The binder covers a patch of the major curlin subunit of Salmonella enteritidis where glycine-rich loops and their adjoining strands display aromatic rings, small polar groups and arginine. The binder is an antibody Fv. All structures and binding effects here are computed, and none comes from a laboratory measurement.

Target: GVVPQWGGGGNHNGGGNSSGPDSTLSIYQYGSANAALALQSDARKSETTITQSGYGNGADVGQGADNSTIELTQNGFRNNATIDQWNAKNSDITVGQYGGNNAALVNQTASDSSVMVRQVGFGNNATANQY

Starting design: VH: QVQLVQSGAEVKKPGSSVKVSCKASGYTFTDTFMNWVRQAPGQGLEYLGIILIEYDITNYNEKFKGRVTITADKSTSTAYMELSSLRSEDTAVYYCARQGSTDDEDSYPFGVWGQGTMVTVSS VL: DVVMTQSPLSLPVTLGQPASISCRSSQSLVDKNGYNALYWFQQRPGQSPRRLIYQASNLSSGVPDRFSGSGSGTDFTLKISRVEAEDVGVYYCMQDLTAPFTFGQGTKLEIK

Modelled complex:
Amino acid sequence: GVVPQWGGGGNHNGGGNSSGPDSTLSIYQYGSANAALALQSDARKSETTITQSGYGNGADVGQGADNSTIELTQNGFRNNATIDQWNAKNSDITVGQYGGNNAALVNQTASDSSVMVRQVGFGNNATANQY
Amino acid sequence: QVQLVQSGAEVKKPGSSVKVSCKASGYTFTDTFMNWVRQAPGQGLEYLGIILIEYDITNYNEKFKGRVTITADKSTSTAYMELSSLRSEDTAVYYCARQGSTDDEDSYPFGVWGQGTMVTVSS
Amino acid sequence: DVVMTQSPLSLPVTLGQPASISCRSSQSLVDKNGYNALYWFQQRPGQSPRRLIYQASNLSSGVPDRFSGSGSGTDFTLKISRVEAEDVGVYYCMQDLTAPFTFGQGTKLEIK
Repeated sequence: GVVPQWGGGGNHNGGGNSSGPDSTLSIYQYGSANAALALQSDARKSETTITQSGYGNGADVGQGADNSTIELTQNGFRNNATIDQWNAKNSDITVGQYGGNNAALVNQTASDSSVMVRQVGFGNNATANQY
Repeated sequence: QVQLVQSGAEVKKPGSSVKVSCKASGYTFTDTFMNWVRQAPGQGLEYLGIILIEYDITNYNEKFKGRVTITADKSTSTAYMELSSLRSEDTAVYYCARQGSTDDEDSYPFGVWGQGTMVTVSS
Repeated sequence: DVVMTQSPLSLPVTLGQPASISCRSSQSLVDKNGYNALYWFQQRPGQSPRRLIYQASNLSSGVPDRFSGSGSGTDFTLKISRVEAEDVGVYYCMQDLTAPFTFGQGTKLEIK
């Protein structure tokens, strides 16, 4: 399904900043029964791209960041990713899941930082916390 | 038109290996999975394993781990299943079956099956 | 591995009458997106299997609407509203929630 242009997925404790027009959120779904929820809140100059190919893949992505990126690629079946980038500046998250039943959980609040998770195979589990 | 055409029947001796081919046409081969299943005479279906073709990622039923190898040749749009150390109980019809993905309206498993390849293991 | 158990294993049916086949899984087949990872296949004598139902209740293209699937979680049913001669064969359920994919034992449908 199509997600709203923005909404709450990450936590925001500051004032009433809103996402500006210089942030982008793109969801590309190919195949069947793929689900994505992506929310940008107080994002500035930031980009989220979700690409799901196959079936039954699930993505839950929240971004509240400045000059930062999230890129999620799921190719296969029943891969699941939860990605939360909050209060990050100049930071990137890249998650790639190739195969089946892979699970990734990524939390990033660190600035000037990168997280990369690449899962190839079946039944892999990864948690990456970068604070 | 999506088709899977398998290699012909084989008669093998115990202890040898067999390699069954499955040639695909009518779709983008590299964007898909290929599953392999077998059926002994008068018995039910038994799953062997799967390959995600673009990345050569495989998963095998643990019952056959060490004896089964699934591969794909992208240049010929052909998937292969090789079973080694054959025993009489490996006598079965072997099927390939595809699972589509990006450019196929049927991304669910086992939507298209090959015609089957009879492998007979006897002394 | 997820165990799939079918009932009955042999199903003699009079032409024109309904038929019902049960499939039970050893664990819930509901995936993280809320869909049931359950499929039904038909294998006519001498033929390759063909998929009838995907995700428990969706009819595959080209399958007559006298076939239907229902159920959720661990208990699933395939129904044929009026059995025809061409329905003779063996029916299998299968799960794809986790690899390895596993099949039920099969239900042989025969005309009385």

The prefixes H: and L: mark the binder's heavy and light chains, and unprefixed residues belong to the target. Numbering is sequential along each chain and follows no antibody scheme. Each variant is built on and compared with the baseline, the best design so far.

H:Pro109, in CDR-H3, rests against Tyr55. Does H:p.Pro109Tyr sacrifice binding strength?

Prediction: No, strength is roughly preserved, and the baseline stays. Tyrosine also rests against Tyr55, so its larger ring seems tolerated without adding much.

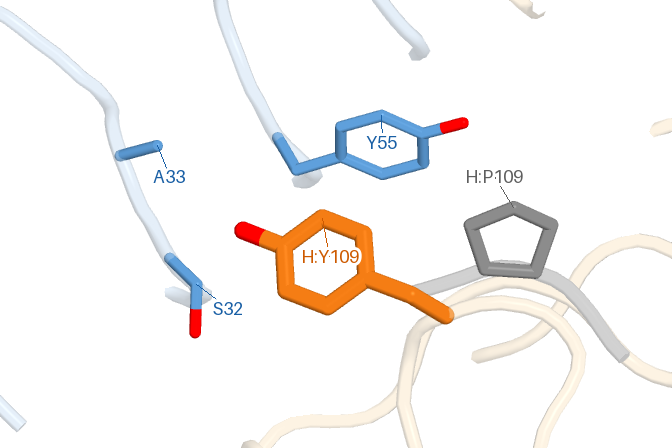
H:p.Pro109Tyr, with the old side chain gray, the new one orange, and target residues Ser32, Ala33 and Tyr55 blue. Dashes in these pictures mark polar contacts in a single prediction; the text counts only contacts that most of the models share.

H:Tyr55, in CDR-H2, contacts Asn75 and Tyr98. How would you characterise the binding outcome of H:p.Tyr55Leu?

Prediction: Essentially unchanged binding, so tyrosine stays. Leucine keeps Tyr98 and trades Asn75 for Val120, apparently an even exchange.

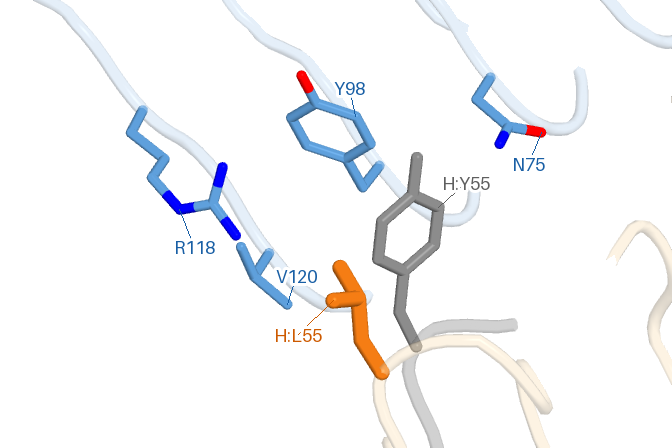
H:p.Tyr55Leu beside target Asn75, Tyr98, Arg118 and Val120.

L:Lys32, in CDR-L1, lies against Asn80. Which direction does affinity move with L:p.Lys32Tyr?

Prediction: Nowhere much, and the baseline stands. Tyrosine meets Asn80 too, suggesting that this contact needs no positive charge.

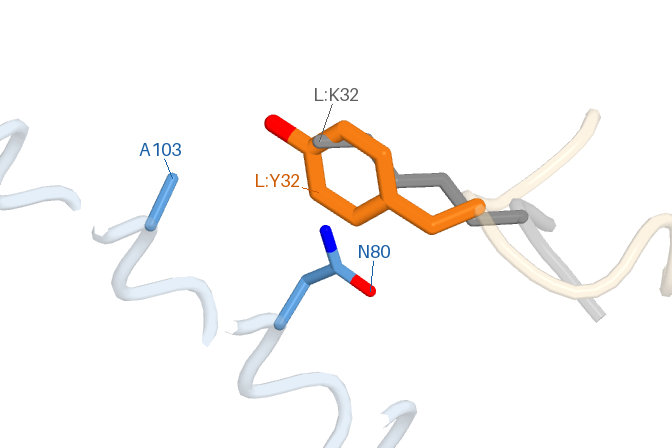
L:p.Lys32Tyr with target Asn80 and Ala103.

L:Ala37, in CDR-L1, only grazes Arg78. Does L:p.Ala37Asp sacrifice binding strength?

Prediction: Yes, strength is lost, and alanine stays. Aspartate presses against Arg78 and forms a salt bridge, but L:Asp31 loses its packing there and H:Tyr108 leaves Tyr55. Arg78 already pairs with L:Asp31 and L:Asp96, so another carboxylate may crowd like charges together.

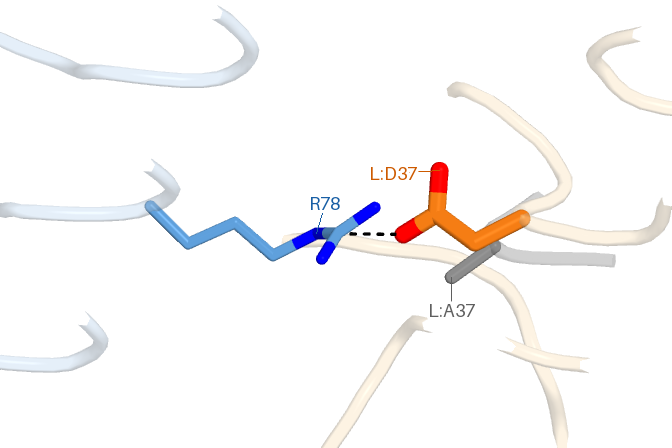
L:p.Ala37Asp next to target Arg78.

The baseline still has H:Pro109 against Tyr55. What is the binding outcome of H:p.Pro109Ala?

Prediction: Probably impaired binding, so proline remains. Alanine scarcely reaches Tyr55. Since proline and tyrosine both do, the position may need enough bulk to meet that ring.

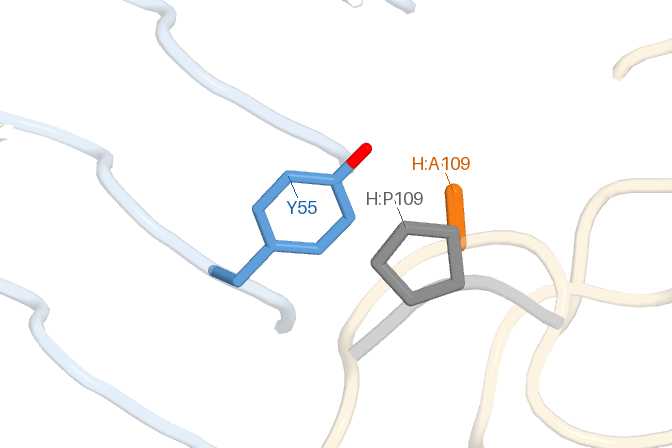
H:p.Pro109Ala next to target Tyr55.

In CDR-H3, H:Ser101 brushes Tyr30, Gly31 and Gly54, while H:Ser107 contacts Gly31 and hydrogen-bonds to Ser32. L:Lys32 touches Asn80. Which way does affinity move with H:p.Ser101Leu, H:p.Ser107Ala and L:p.Lys32Asn together?

Prediction: Upward, and this variant becomes the baseline. H:Leu101 fits against Ser53, Asn75 and Gly76, and its backbone hydrogen-bonds to that of Gly54. H:Ala107 exchanges the serine's contacts for packing against Gly54, and L:Asn32 keeps Asn80. Leucine plausibly fills space that serine leaves empty, but this variant cannot apportion credit among the substitutions.

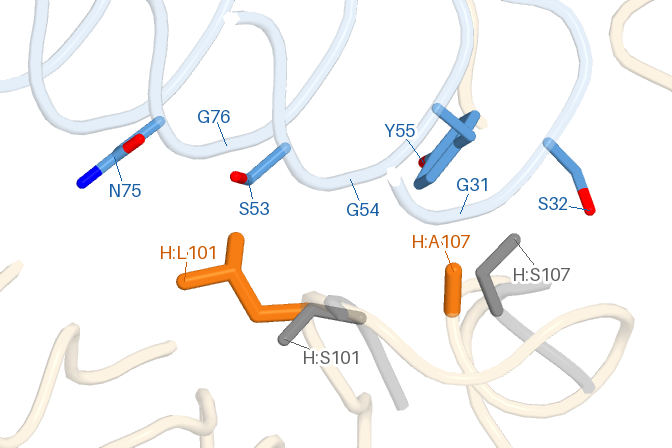
H:p.Ser101Leu and H:p.Ser107Ala among target Gly31, Ser32, Ser53, Gly54, Tyr55, Asn75 and Gly76.

Also in CDR-H3, H:Asp103 skims Gly31 and Ser32, the H:Asp104 backbone hydrogen-bonds to Ser32, and H:Tyr108 covers Ser32 and Tyr55. Does combining H:p.Asp103Ser, H:p.Asp104Leu and H:p.Tyr108Val sacrifice binding strength?

Prediction: Yes, slightly, and none is kept. The new residues make only glancing contact around Gly31 and Ser32. Losing the aromatic packing or the backbone bond could be responsible, but the effects are not separated.

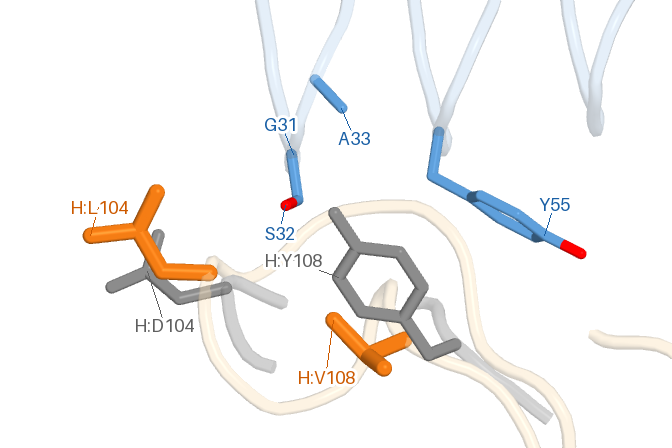
H:p.Tyr108Val and H:p.Asp104Leu with target Gly31, Ser32, Ala33 and Tyr55.

H:Ile57, in CDR-H2, sits against Val120 and Phe122. How would you characterise binding after H:p.Ile57Val?

Prediction: Improved binding, giving a new baseline. Valine keeps Val120 and meets Gly121 in place of Phe122. Elsewhere, H:Tyr108 gains a hydrogen bond to Ser32 as H:Asp104 loses its own, and L:Leu97 reaches Arg78. The shorter branched side chain may let the binder settle closer to this glycine-containing loop.

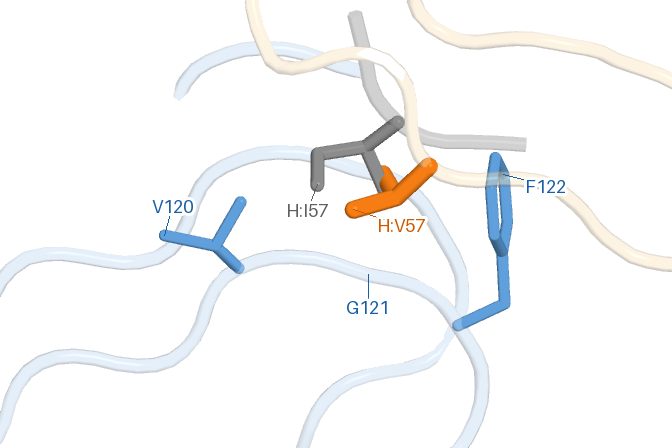
H:p.Ile57Val beside target Val120, Gly121 and Phe122.

H:Gln99, in CDR-H3, contacts Phe77. Where does affinity go with H:p.Gln99Leu?

Prediction: Downward, so glutamine stays. Leucine touches both Tyr55 and Phe77, but other contacts rearrange: H:Val57 shifts from Val120 and Gly121 to Phe122, and H:Leu101 from Ser53 to Gly76. A branched, nonpolar side chain here may disturb how the other residues sit.

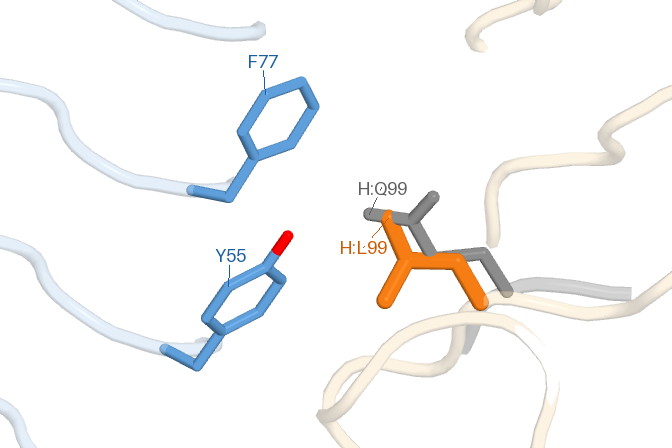
H:p.Gln99Leu with target Tyr55 and Phe77.

L:Ser60, in CDR-L2, has no lasting contact with the target. Does L:p.Ser60Ala cost binding strength?

Prediction: No, strength holds about level, and the baseline is unchanged. Alanine makes no steady contact either, which probably explains the indifference.

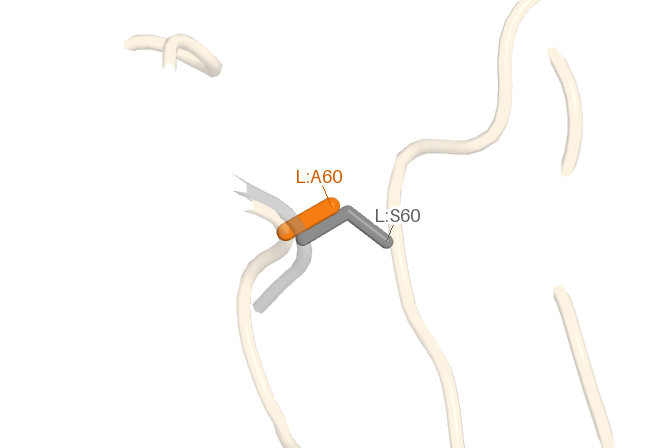
L:p.Ser60Ala, with no target residue near enough to draw.

H:Leu101 nestles against Ser53 and Asn75 and shares a backbone hydrogen bond with Gly54. What is the binding outcome of H:p.Leu101Asn?

Prediction: Impaired binding, so leucine is retained. Asparagine hydrogen-bonds to Asn75 and the Gly76 backbone but loses the packing and the Gly54 bond. A polar group must shed water to bind, and the new bonds may not repay that cost. This single substitution supports a contribution from leucine itself.

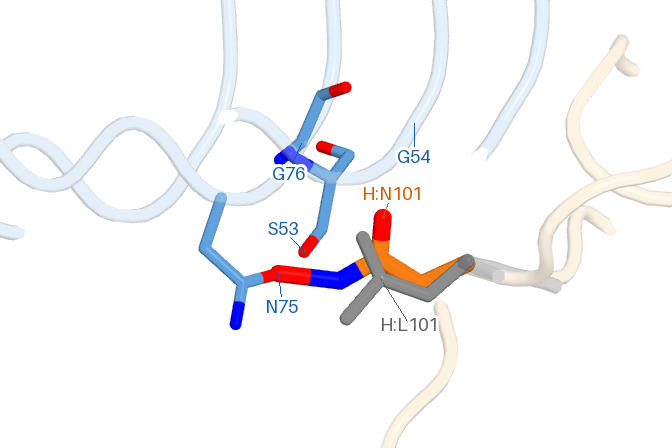
H:p.Leu101Asn among target Ser53, Gly54, Asn75 and Gly76.

H:Tyr108 lies against Ser32 and Tyr55 and hydrogen-bonds to Ser32. Which direction does affinity move with H:p.Tyr108Phe?

Prediction: It stays about level, and tyrosine remains. Phenylalanine keeps the packing without the hydrogen bond, suggesting that the hydroxyl is dispensable.

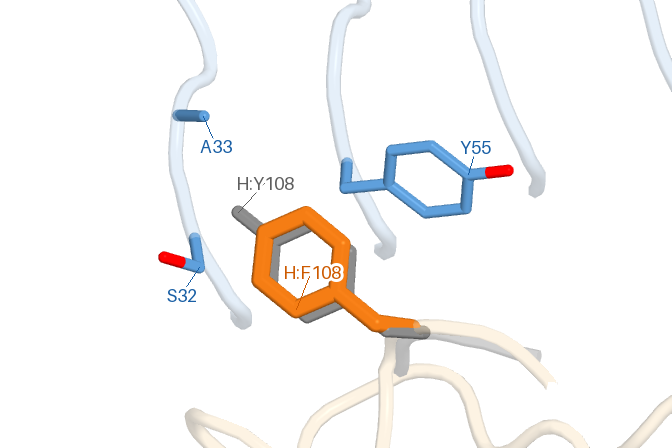
H:p.Tyr108Phe beside target Ser32, Ala33 and Tyr55.

H:Asp103 only brushes Gly31. Does H:p.Asp103Asn sacrifice binding strength?

Prediction: No, strength is much the same, and the baseline stands. Asparagine brushes Gly31 just as lightly, so the charge seems to matter little here.

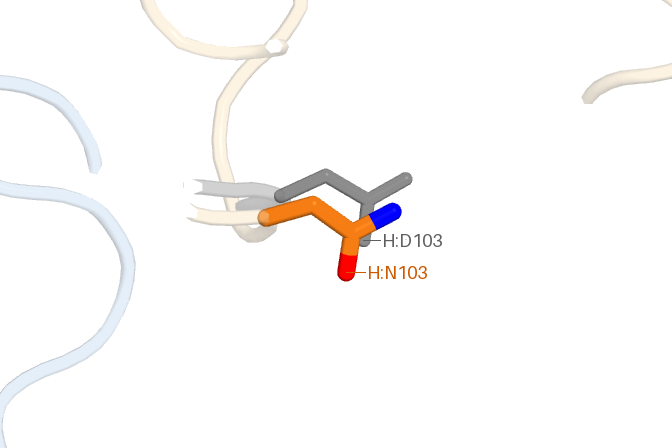
H:p.Asp103Asn, with no target residue close enough to be shown.

L:Tyr35, in CDR-L1, leans on Ala33. How would you characterise binding with L:p.Tyr35Asn?

Prediction: Practically unchanged binding, and tyrosine stays. Asparagine hardly reaches Ala33, which implies that this packing contributes little.

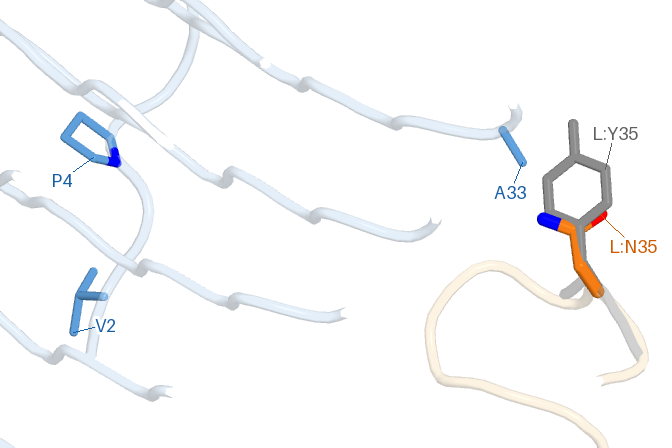
L:p.Tyr35Asn with target Val2, Pro4 and Ala33.

L:Phe101, in CDR-L3, meets Phe77. Which way does affinity move with L:p.Phe101Trp?

Prediction: Slightly upward, and tryptophan joins the baseline. Its partner is still Phe77. The broader ring may cover it more fully, though the contacts alone do not explain the gain.

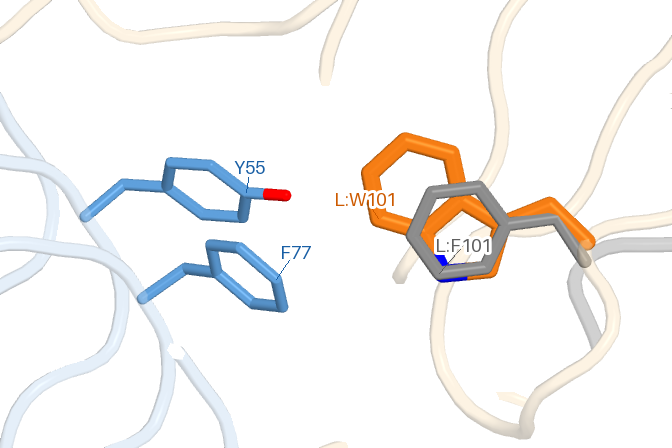
L:p.Phe101Trp beside target Tyr55 and Phe77.

H:Tyr55 now contacts Tyr98 and Val120, H:Leu101 meets Ser53 and Asn75 while bonding to Gly54, and L:Leu97, in CDR-L3, rests on Arg78. Does combining H:p.Tyr55Gln, H:p.Leu101His and L:p.Leu97Ala sacrifice binding strength?

Prediction: Yes, a great deal, and none is kept. H:Gln55 and H:His101 retain the old partners, and histidine adds a hydrogen bond to Asn75. L:Ala97 leaves Arg78, while its backbone bonds to target Asn101. H:Phe33 loses Gly99 and Phe122 to H:Leu52, and H:Ile50 loses Phe77. Replacing large hydrophobic groups with polar or small ones may weaken the packing, but no single substitution can be blamed.

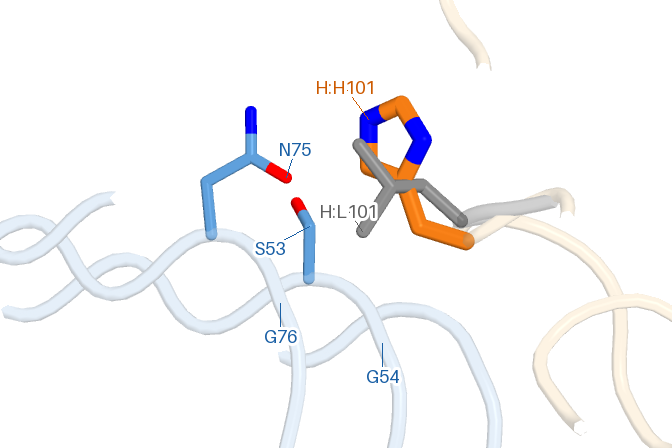
H:p.Leu101His among target Ser53, Gly54, Asn75 and Gly76.

The best design overall carries H:p.Ile57Val, H:p.Ser101Leu, H:p.Ser107Ala, L:p.Lys32Asn and L:p.Phe101Trp. It is predicted to bind far better than the start, and its interface is modelled with confidence.

Final design: VH: QVQLVQSGAEVKKPGSSVKVSCKASGYTFTDTFMNWVRQAPGQGLEYLGIILIEYDVTNYNEKFKGRVTITADKSTSTAYMELSSLRSEDTAVYYCARQGLTDDEDAYPFGVWGQGTMVTVSS VL: DVVMTQSPLSLPVTLGQPASISCRSSQSLVDNNGYNALYWFQQRPGQSPRRLIYQASNLSSGVPDRFSGSGSGTDFTLKISRVEAEDVGVYYCMQDLTAPWTFGQGTKLEIK

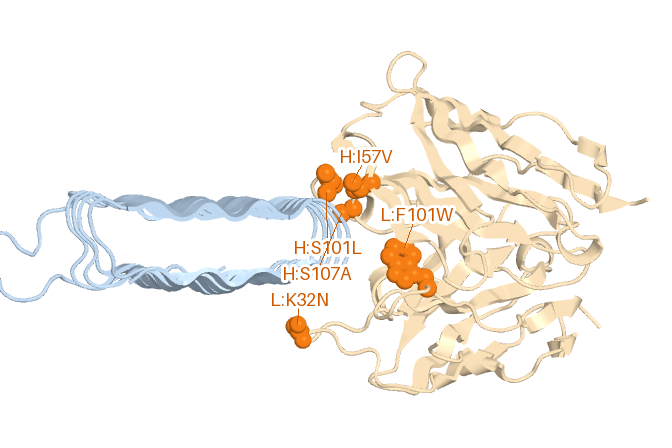
The whole final complex, with the target pale blue, the binder pale orange and the side chains that differ from the start as orange spheres.

Against this target, the predictions favor nonpolar side chains sized to their sites: H:Leu101 against Ser53 and Asn75, with its backbone bonded to Gly54; compact H:Val57 against Val120 and Gly121; and, by a small margin, the broad ring of L:Trp101 on Phe77. Target Tyr55 appears to suit an aromatic ring at H:108 and more bulk than alanine at H:109. Other modelled contacts are untested by substitution: H:Phe33 and H:Ile50 cover Phe77 and Phe122, L:Asn33 bonds to loop backbones, and L:Asp31 and L:Asp96 pair with Arg78.

The predictions argue against another acid at L:37, leucine at H:99, asparagine at H:101, and stripping several hydrophobic side chains at once. They favor preserving the fit of the whole interface over adding a salt bridge or hydrogen bond at the expense of packing.